The target is a HAD family phosphatase from Phycisphaerae.

Target sequence: MSRGCVIFDFDGVIADTERLHLAAYNATLAAHADLIGGPLEISPATYFTRYIVYSDNEGFFHMLRDAGRNHDRDLIHKLSHAKHELFRKKLGDFAEPLPGVRELLAWLEQHNVPRAICSGARKDEIEELLAAFKLRHYFDVLVAIEDVRICKPDPEGYNKAFDLLNQEYDAELDKSRSLVIEDSAGGMSAGRNAGIRVLGVATSLPLEEVQRHATYAVHSLAEIDFPTFKQWLGA

Starting minibinder sequence: MRREELEERLREEIKRFEKFVSATFKYLYRLLSEGDASSIEEAREVIRFMEEEVIYRMREIIEVMEELAR

Folding the sequences together gives this model.
């Protein structure tokens, strides 16, 4: 008897990665106020428009320069290193996965449902966040931006994740018993294009719009009724 | 600046513009969906920054394209 799997998007489904980066920037700036000429806090509005496009070095450079502060290369390097260490060592102290994620993963493990990630994010970032959340062991397959030639809405990533799960479990997994969990129009299209039903999460779009793209829709994974979810996987 | 370096810079600026568009609209939508007074006030700030940032990012792309055309 064939069975299904669940393939998760990362950003907007498991983690709010950009808010975590903003929090780490601000924690790093606060810890180094004496070196940067006093307190400096980056607002979400400024971050999500001006600074979100930058690497850590570039981000600190632009933040300090825009605030009229010392932005020497050595200071920037020190701040970037400190932020990286914060991410590696302390992220779990101030960061959580999105609501409902822990409960759903525990339920899937209990019911022996194979699990994978398919994300447009870098593999190293996904690995670090999963380690910080203590969720890495739930996932047998990670398909990151490095693993595909064509990004969502192309189904390549979801097809690859599905195929790798089949190999990992030495099983005949059935797409008709499987779900993709997504929050974006492009990602939901990728799941449909892979021939897998989509559970949409309204973290990026209004629920009404999610309903137009997905087979099932919730505001949050915390809303999942597990008896209902089990029926979905039973097709 | 060498041509190869300019081509790489152009690719980076286009990627930055794409990330800016995607991330900003996602964030703006979340704020407007929450709908409380603080979220609406922050959405106004986001819109103000979007107006400036679009022009800035497009100018960066155009400047690199002009340099490549020389």
């Amino acid at each position: 008897m064939s069975r299904g799997c669940v393939i998760f998007d990362f950003d907007g489904v498991i983690a709010d990665t950009e808010r975590l980066h903003l929090a780490a920037y601000n924690a790093t700036l606060a810890a180094h106020a004496d070196l940067i000429g006093g307190p400096l806090e980056i607002s979400p509005a400024t971050y999500f428009t001006r600074y979100i496009v930058y690497s850590d070095n570039e981000g600190f450079f632009h933040m300090l320069r825009d605030a009229g502060r010392n932005h020497d290369r050595d200071l920037i390097h020190k701040l970037s290193h400190a932020k990286h260490e914060l991410f590696r060592k302390k992220l779990g102290d101030f960061a959580e996965p999105l609501p409902g994620v822990r409960e759903l993963l525990a339920w899937l493990e209990q019911h022996n449902v194979p699990r994978a990630i398919c994300s447009g994010a870098r593999k190293d970032e996904i690995e670090e966040l999963l380690a910080a959340f203590k969720l890495r062991h739930y996932f047998d397959v990670l398909v990151a931006i490095e693993d595909v030639r064509i990004c969502k809405p192309d189904p390549e990533g979801y097809n690859k994740a599905f195929d790798l799960l089949n190999q990992e479990y030495d099983a005949e997994l059935d797409k008709s018993r499987s779900l993709v969990i997504e929050d974006s129009a492009g990602g939901m299209s990728a799941g449909r294009n892979a021939g897998i039903r989509v559970l949409g999460v309204a973290t990026s779009l209004p629920l009404e719009e999610v309903q137009r793209h997905a087979t099932y829709a919730v505001h949050s994974l915390a809303e999942i009724d597990f008896p209902t979810f089990k029926q979905w996987l039973g097709a | 600046m060498r041509r190869e370096e300019l081509e790489e810079r152009l690719r980076e600026e286009i990627k930055r513009f794409e990330k800016f568009v995607s991330a900003t609209f996602k964030y703006l939508y979340r704020l407007l969906s929450e709908g409380d007074a603080s979220s609406i006030e922050e959405a106004r700030e986001v819109i103000r920054f979007m107006e400036e940032e679009v022009i800035y990012r497009m100018r960066e792309i155009i400047e690199v394209m002009e340099e490549l055309a020389r």

Every structure and binding outcome here is a computed prediction, and none has been measured.

Would you expect R16H, in the binder's first helix, to destabilise the complex?

Result: Yes, the complex is likely destabilised. R16 lies against target V53 and Y54 and forms a salt bridge with target E58, whereas the mutant cannot be placed reliably on the target. A short, rigid ring may fit poorly where a long, flexible side chain sat. The starting design remains the baseline.

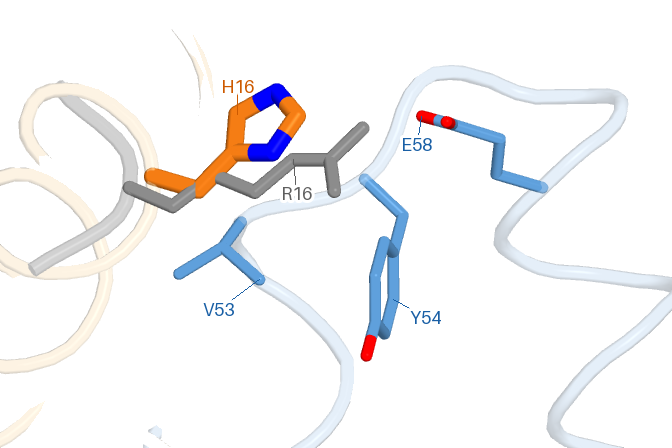
R16H, laid onto the starting pose near target V53, Y54 and E58, with the old side chain gray, the new one orange and target residues blue. In every panel, a dashed line is a polar contact in that particular model; some don't hold up in repeat predictions, and the text doesn't count them.

Would T24S, also in helix 1, count as an affinity-maturing change?

Result: Yes, it is predicted to mature affinity, and it becomes the baseline. Serine drops a methyl group but keeps threonine's hydrogen bond to the backbone of target F48. Elsewhere, binder K26 loses a salt bridge to target D183, and binder Y29 leaves target S204, so the contacts do not explain the gain.

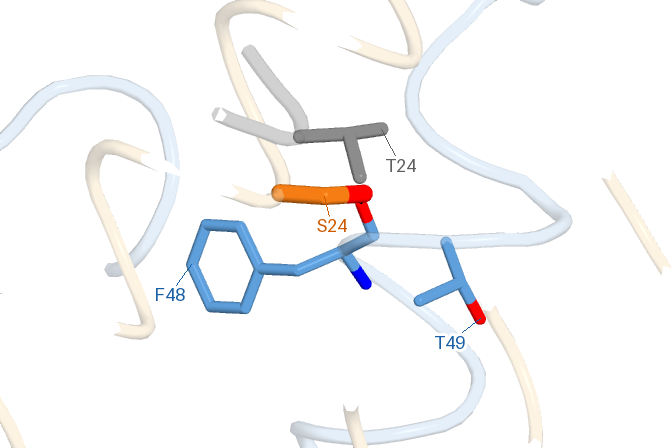
T24S beside target F48 and T49.

Does F20M/R30Q/Y56K strengthen the binder's hold on the target?

Result: Yes, modelled binding strengthens, and all three mutations carry forward. In helix 1, M20 rests on target T49 as phenylalanine did. Binder R30 paired with target D16 but sat near the positive target R19; neutral Q30 instead hydrogen-bonds to R19 and the backbone of target T203. In helix 2, K56 brings a like charge near target R65, where tyrosine had no lasting contact. Relieving repulsion at position 30 may help, but no mutation is tested alone.

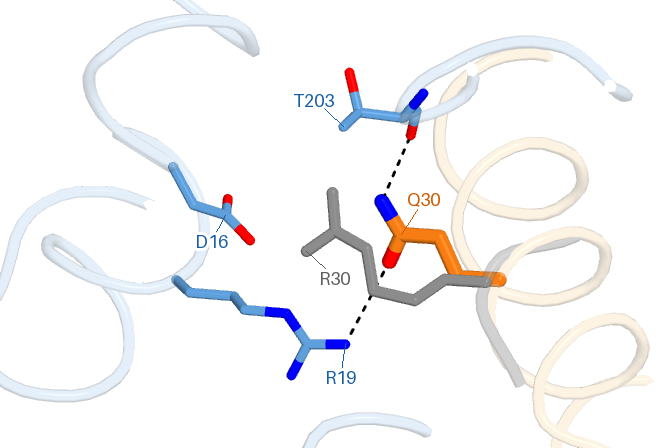
R30Q among target D16, R19 and T203.

How does M20K/F49H/E53Q affect binding?

Result: Negative, by a large predicted margin, so the baseline stands. Binder M20 touches target T49, binder F49 covers target A45, T46, T49 and R50, and binder E53 leans on R50. The mutant has no dependable pose. Putting charged or polar groups in place of two hydrophobic side chains may spoil the packing along this target helix.

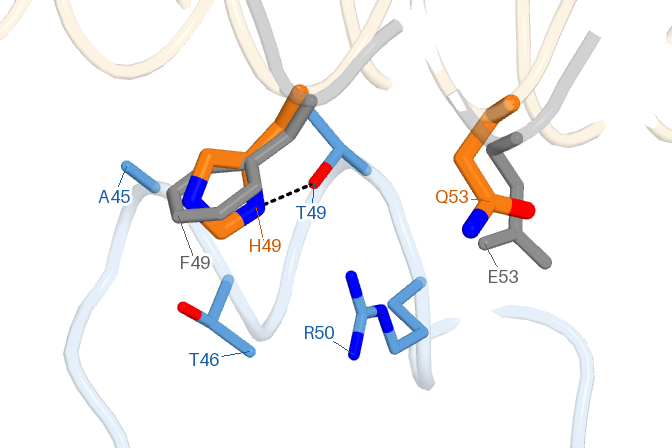
F49H and E53Q facing target A45, T46, T49 and R50.

Would you expect R16L/K26L/Y27R, all in helix 1, to destabilise the complex?

Result: Yes, it is likely much less stable, and the mutations are dropped. The binder gives up salt bridges from R16 to target E58 and from K26 to target E18, along with the Y27 ring that lies against target R19, P44 and F48. No convincing binding arrangement emerges, and the loss cannot be assigned to one mutation.

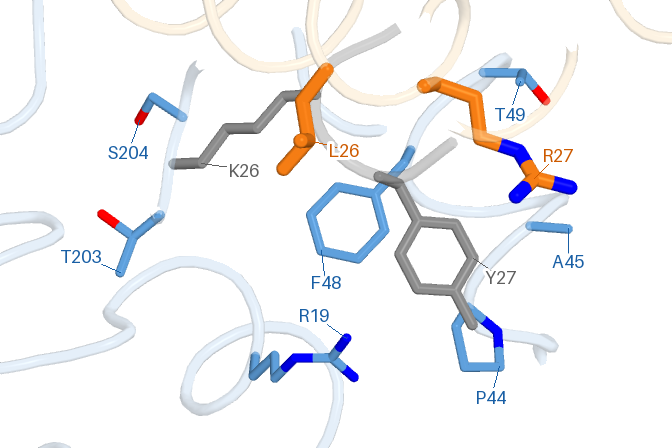
K26L and Y27R near target R19, P44, F48 and S204.

Would A23S/F49L, with one mutation in each helix, be considered affinity-maturing?

Result: Yes, computed affinity rises, and this mutant is the new baseline. Binder S23 keeps alanine's contact with target I52 and takes over from binder S24 in hydrogen-bonding to the target F48 backbone. Binder L49 still covers target A45, T46 and T49 but no longer reaches R50, while binder Y27 gains contact with A45. A well-placed hydroxyl, a smaller hydrophobic side chain or both may improve the fit.

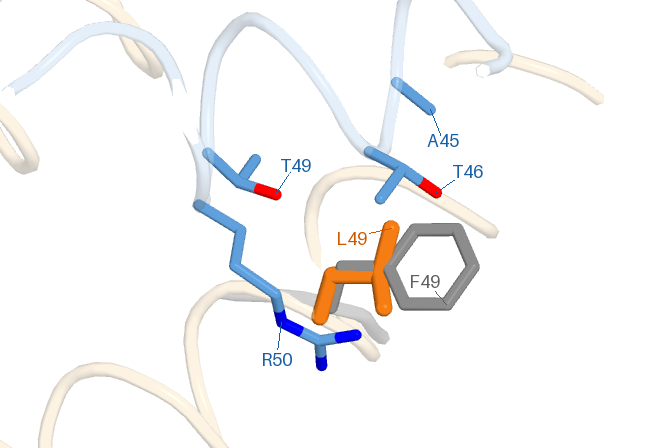
F49L against target A45, T46, T49 and R50.

Does Y27R on its own tighten the binder's grip?

Result: No, binding is predicted to weaken, so tyrosine stays. Its ring spans target P44, A45 and F48. Arginine retains only F48 and brings a positive charge close to target R19. Lost packing and repulsion probably both contribute.

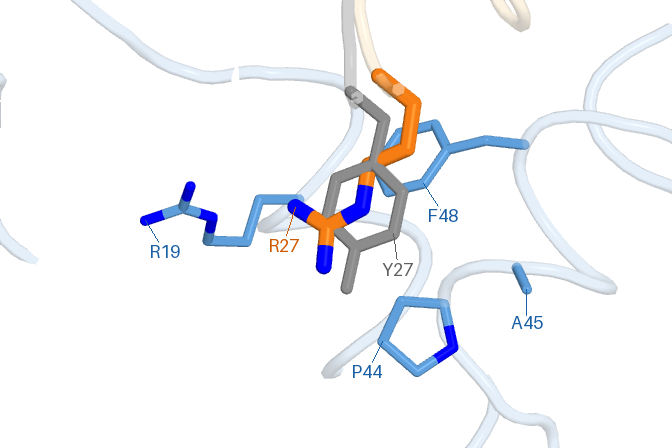
Y27R beside target R19, P44, A45 and F48.

What is the effect of L49F/R57N, both in helix 2?

Result: Negative, according to the model, and neither mutation is kept. Restoring binder F49 recovers contact with target R50, but the short N57 loses arginine's hydrogen bond to target Y54. Binder R16 also slips off Y54. Either mutation could be responsible, though the result fits the idea that extra bulk at position 49 is unnecessary.

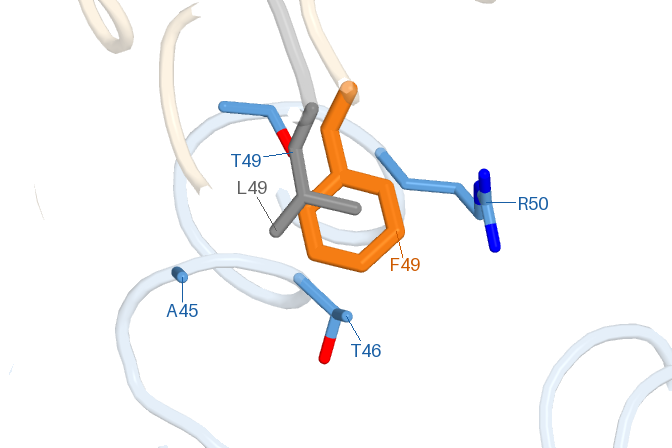
L49F next to target A45, T46, T49 and R50.

Would you expect I40L/E42D, early in helix 2, to destabilise the complex?

Result: No, stability likely stays about the same, as does the baseline. Neither isoleucine nor leucine at position 40 engages the target consistently. Binder E42 hydrogen-bonds to the backbone of target A45, which the shorter aspartate only grazes. That bond therefore seems dispensable.

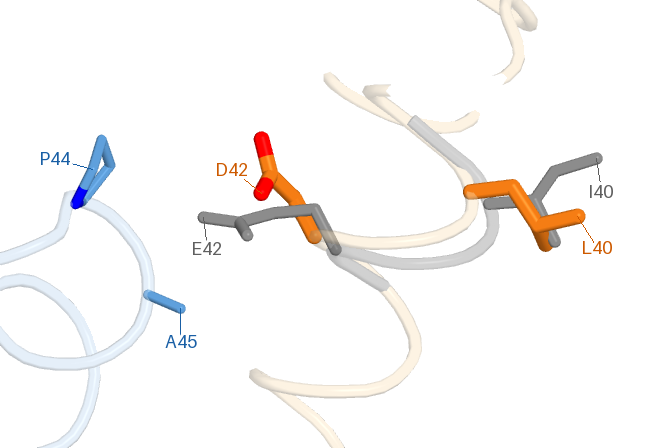
E42D and I40L, shown with target P44 and A45.

Would S23L/K26V, in helix 1, qualify as affinity maturation?

Result: No, it is expected to erode affinity and is set aside. Binder L23 touches target I52 and S204 but cannot make serine's hydrogen bond to target F48, which returns to binder S24. Binder V26 lies against target T203, S204 and L205, giving up lysine's salt bridge to E18 and hydrogen bond to S204. Binder Y29 shifts from target P206 to H219. The new packing apparently fails to repay the lost polar interactions.

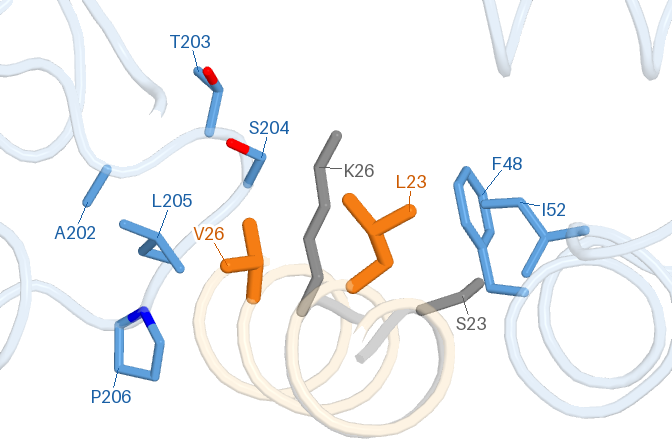
K26V and S23L near target F48, I52, T203, S204 and L205.

Does K26L alone strengthen binding?

Result: No, modelled binding gets weaker, so lysine is retained. Leucine still touches target S204, but it can neither hydrogen-bond to it nor pair with target E18. This single mutation suggests that the site rewards lysine's charged tip as well as its carbon chain.

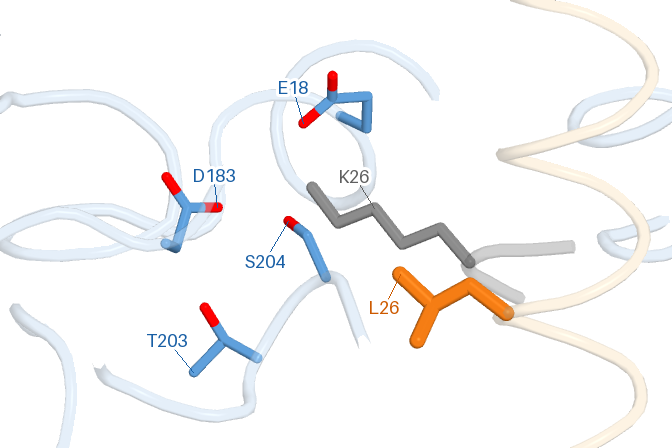
K26L among target E18, D183, T203 and S204.

What does K19Q/E45D/V46I do to binding?

Result: Negative in the prediction, leaving the baseline unchanged. In helix 1, K19 forms a salt bridge with target E18 and lies against target I52 and V53. Q19 keeps V53 and hydrogen-bonds to the I52 backbone, but loses the charge pair. In helix 2, shortening E45 removes its contact with target A45, which I46 touches as valine did. The lost salt bridge is a plausible cause, though it is not isolated.

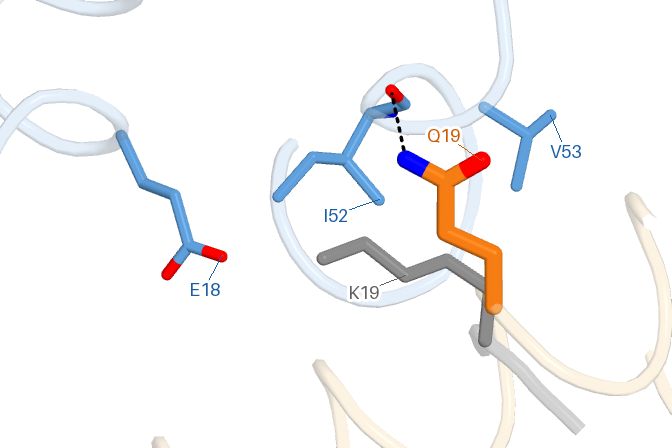
K19Q beside target E18, I52 and V53.

Would you expect Y27V/E52D to make the complex less stable?

Result: Yes, it is likely destabilised, and both mutations are discarded. Of the target's P44, A45 and F48, binder V27 reaches only F48, just as arginine did. In helix 2, D52 scarcely meets target R50, with which glutamate formed a salt bridge. Both side chains keep their broad chemical character, so lost reach is the likely problem.

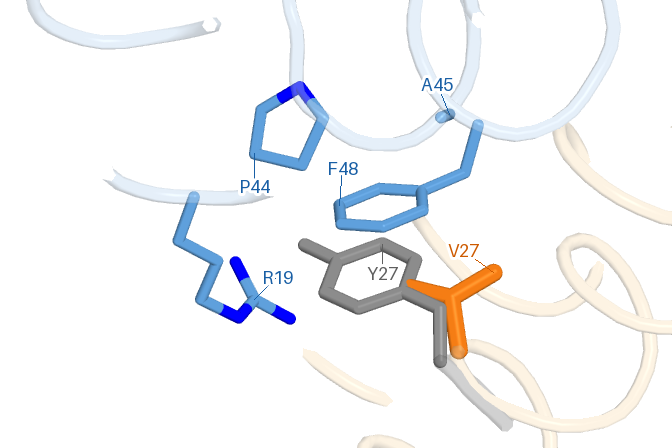
Y27V facing target R19, P44, A45 and F48.

Would R16K/R57M be an affinity-maturing change?

Result: No, predicted affinity stays flat, and the baseline holds. Binder K16 preserves the salt bridge to target E58 and the contact with target V53, but lets go of target Y54. Binder M57 also loses arginine's hydrogen bond to Y54. Engaging that tyrosine appears optional, which casts suspicion on L49F in the earlier L49F/R57N mutant.

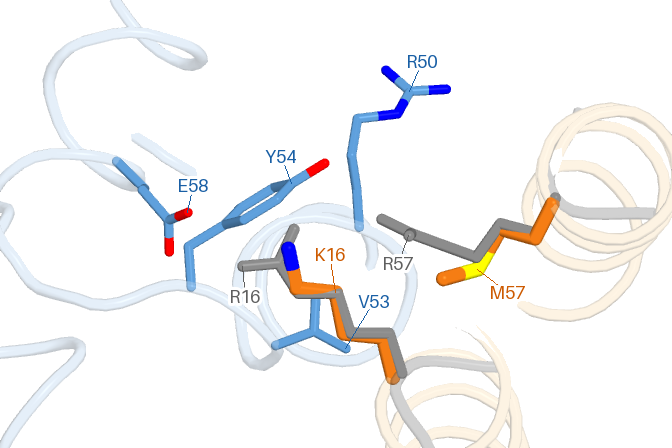
R16K and R57M around target R50, V53, Y54 and E58.

Does R16Q improve the binder's hold on the target?

Result: No, computed binding stays roughly where it was, so arginine remains. Glutamine keeps contact with target V53 while losing target Y54 and the salt bridge to E58. Charge thus seems unnecessary here. Since lysine and glutamine are tolerated and histidine is not, a flexible side chain that can lie along V53 may matter more.

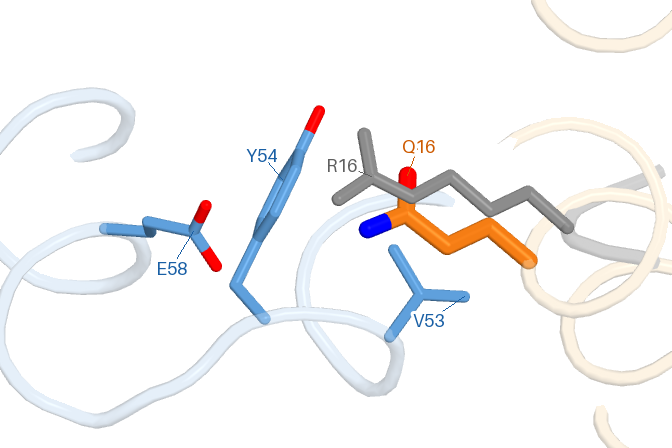
R16Q near target V53, Y54 and E58.

What, is the effect of E53Q in helix 2?

Result: Neutral, as modelled, and it is not adopted. Glutamine still rests against target R50 but gives up glutamate's salt bridge, which appears to add little. This points to M20K, F49H or both as the likelier trouble in M20K/F49H/E53Q, although that mutant had a different baseline.

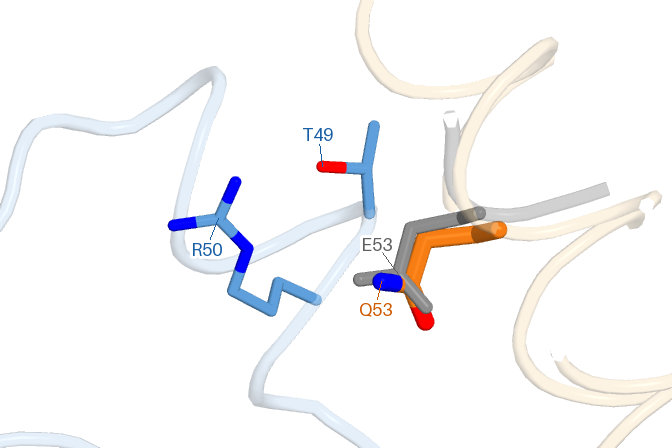
E53Q beside target T49 and R50.

The best design overall carries F20M/A23S/T24S/R30Q/F49L/Y56K. It has a confidently modelled interface and is predicted to bind far better than the starting design.

Final sequence: MRREELEERLREEIKRFEKMVSSSFKYLYQLLSEGDASSIEEAREVIRLMEEEVIKRMREIIEVMEELAR

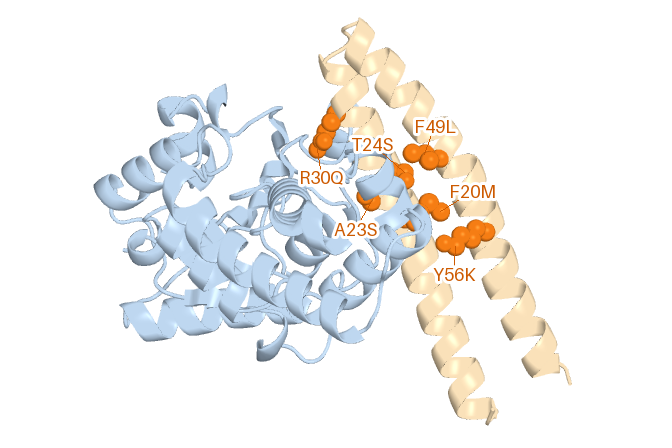
The final complex, with the target pale blue, the binder pale orange and the side chains that differ from the start as orange spheres.

The predictions favor a binder that covers the target surface from P44 to T49 with a broad tyrosine ring at position 27 and hydrophobic side chains at 20 and 49, here methionine and leucine. They favor small serines at 23 and 24, within hydrogen-bonding reach of the target F48 backbone, and lysine at 26 to meet target E18 and S204. Lysine at 19, glutamine at 30 and glutamate at 52 also look suitable, though each is tested only alongside other mutations.

Position 16 seems to want a long, flexible side chain against target V53, charged or not, while positions 40, 42, 53 and 57 tolerate the substitutions tried. The predictions argue against histidine at 16, hydrophobic replacements for K26, shrinking Y27, placing positive charge near target R19, and making positions 20 and 49 polar together.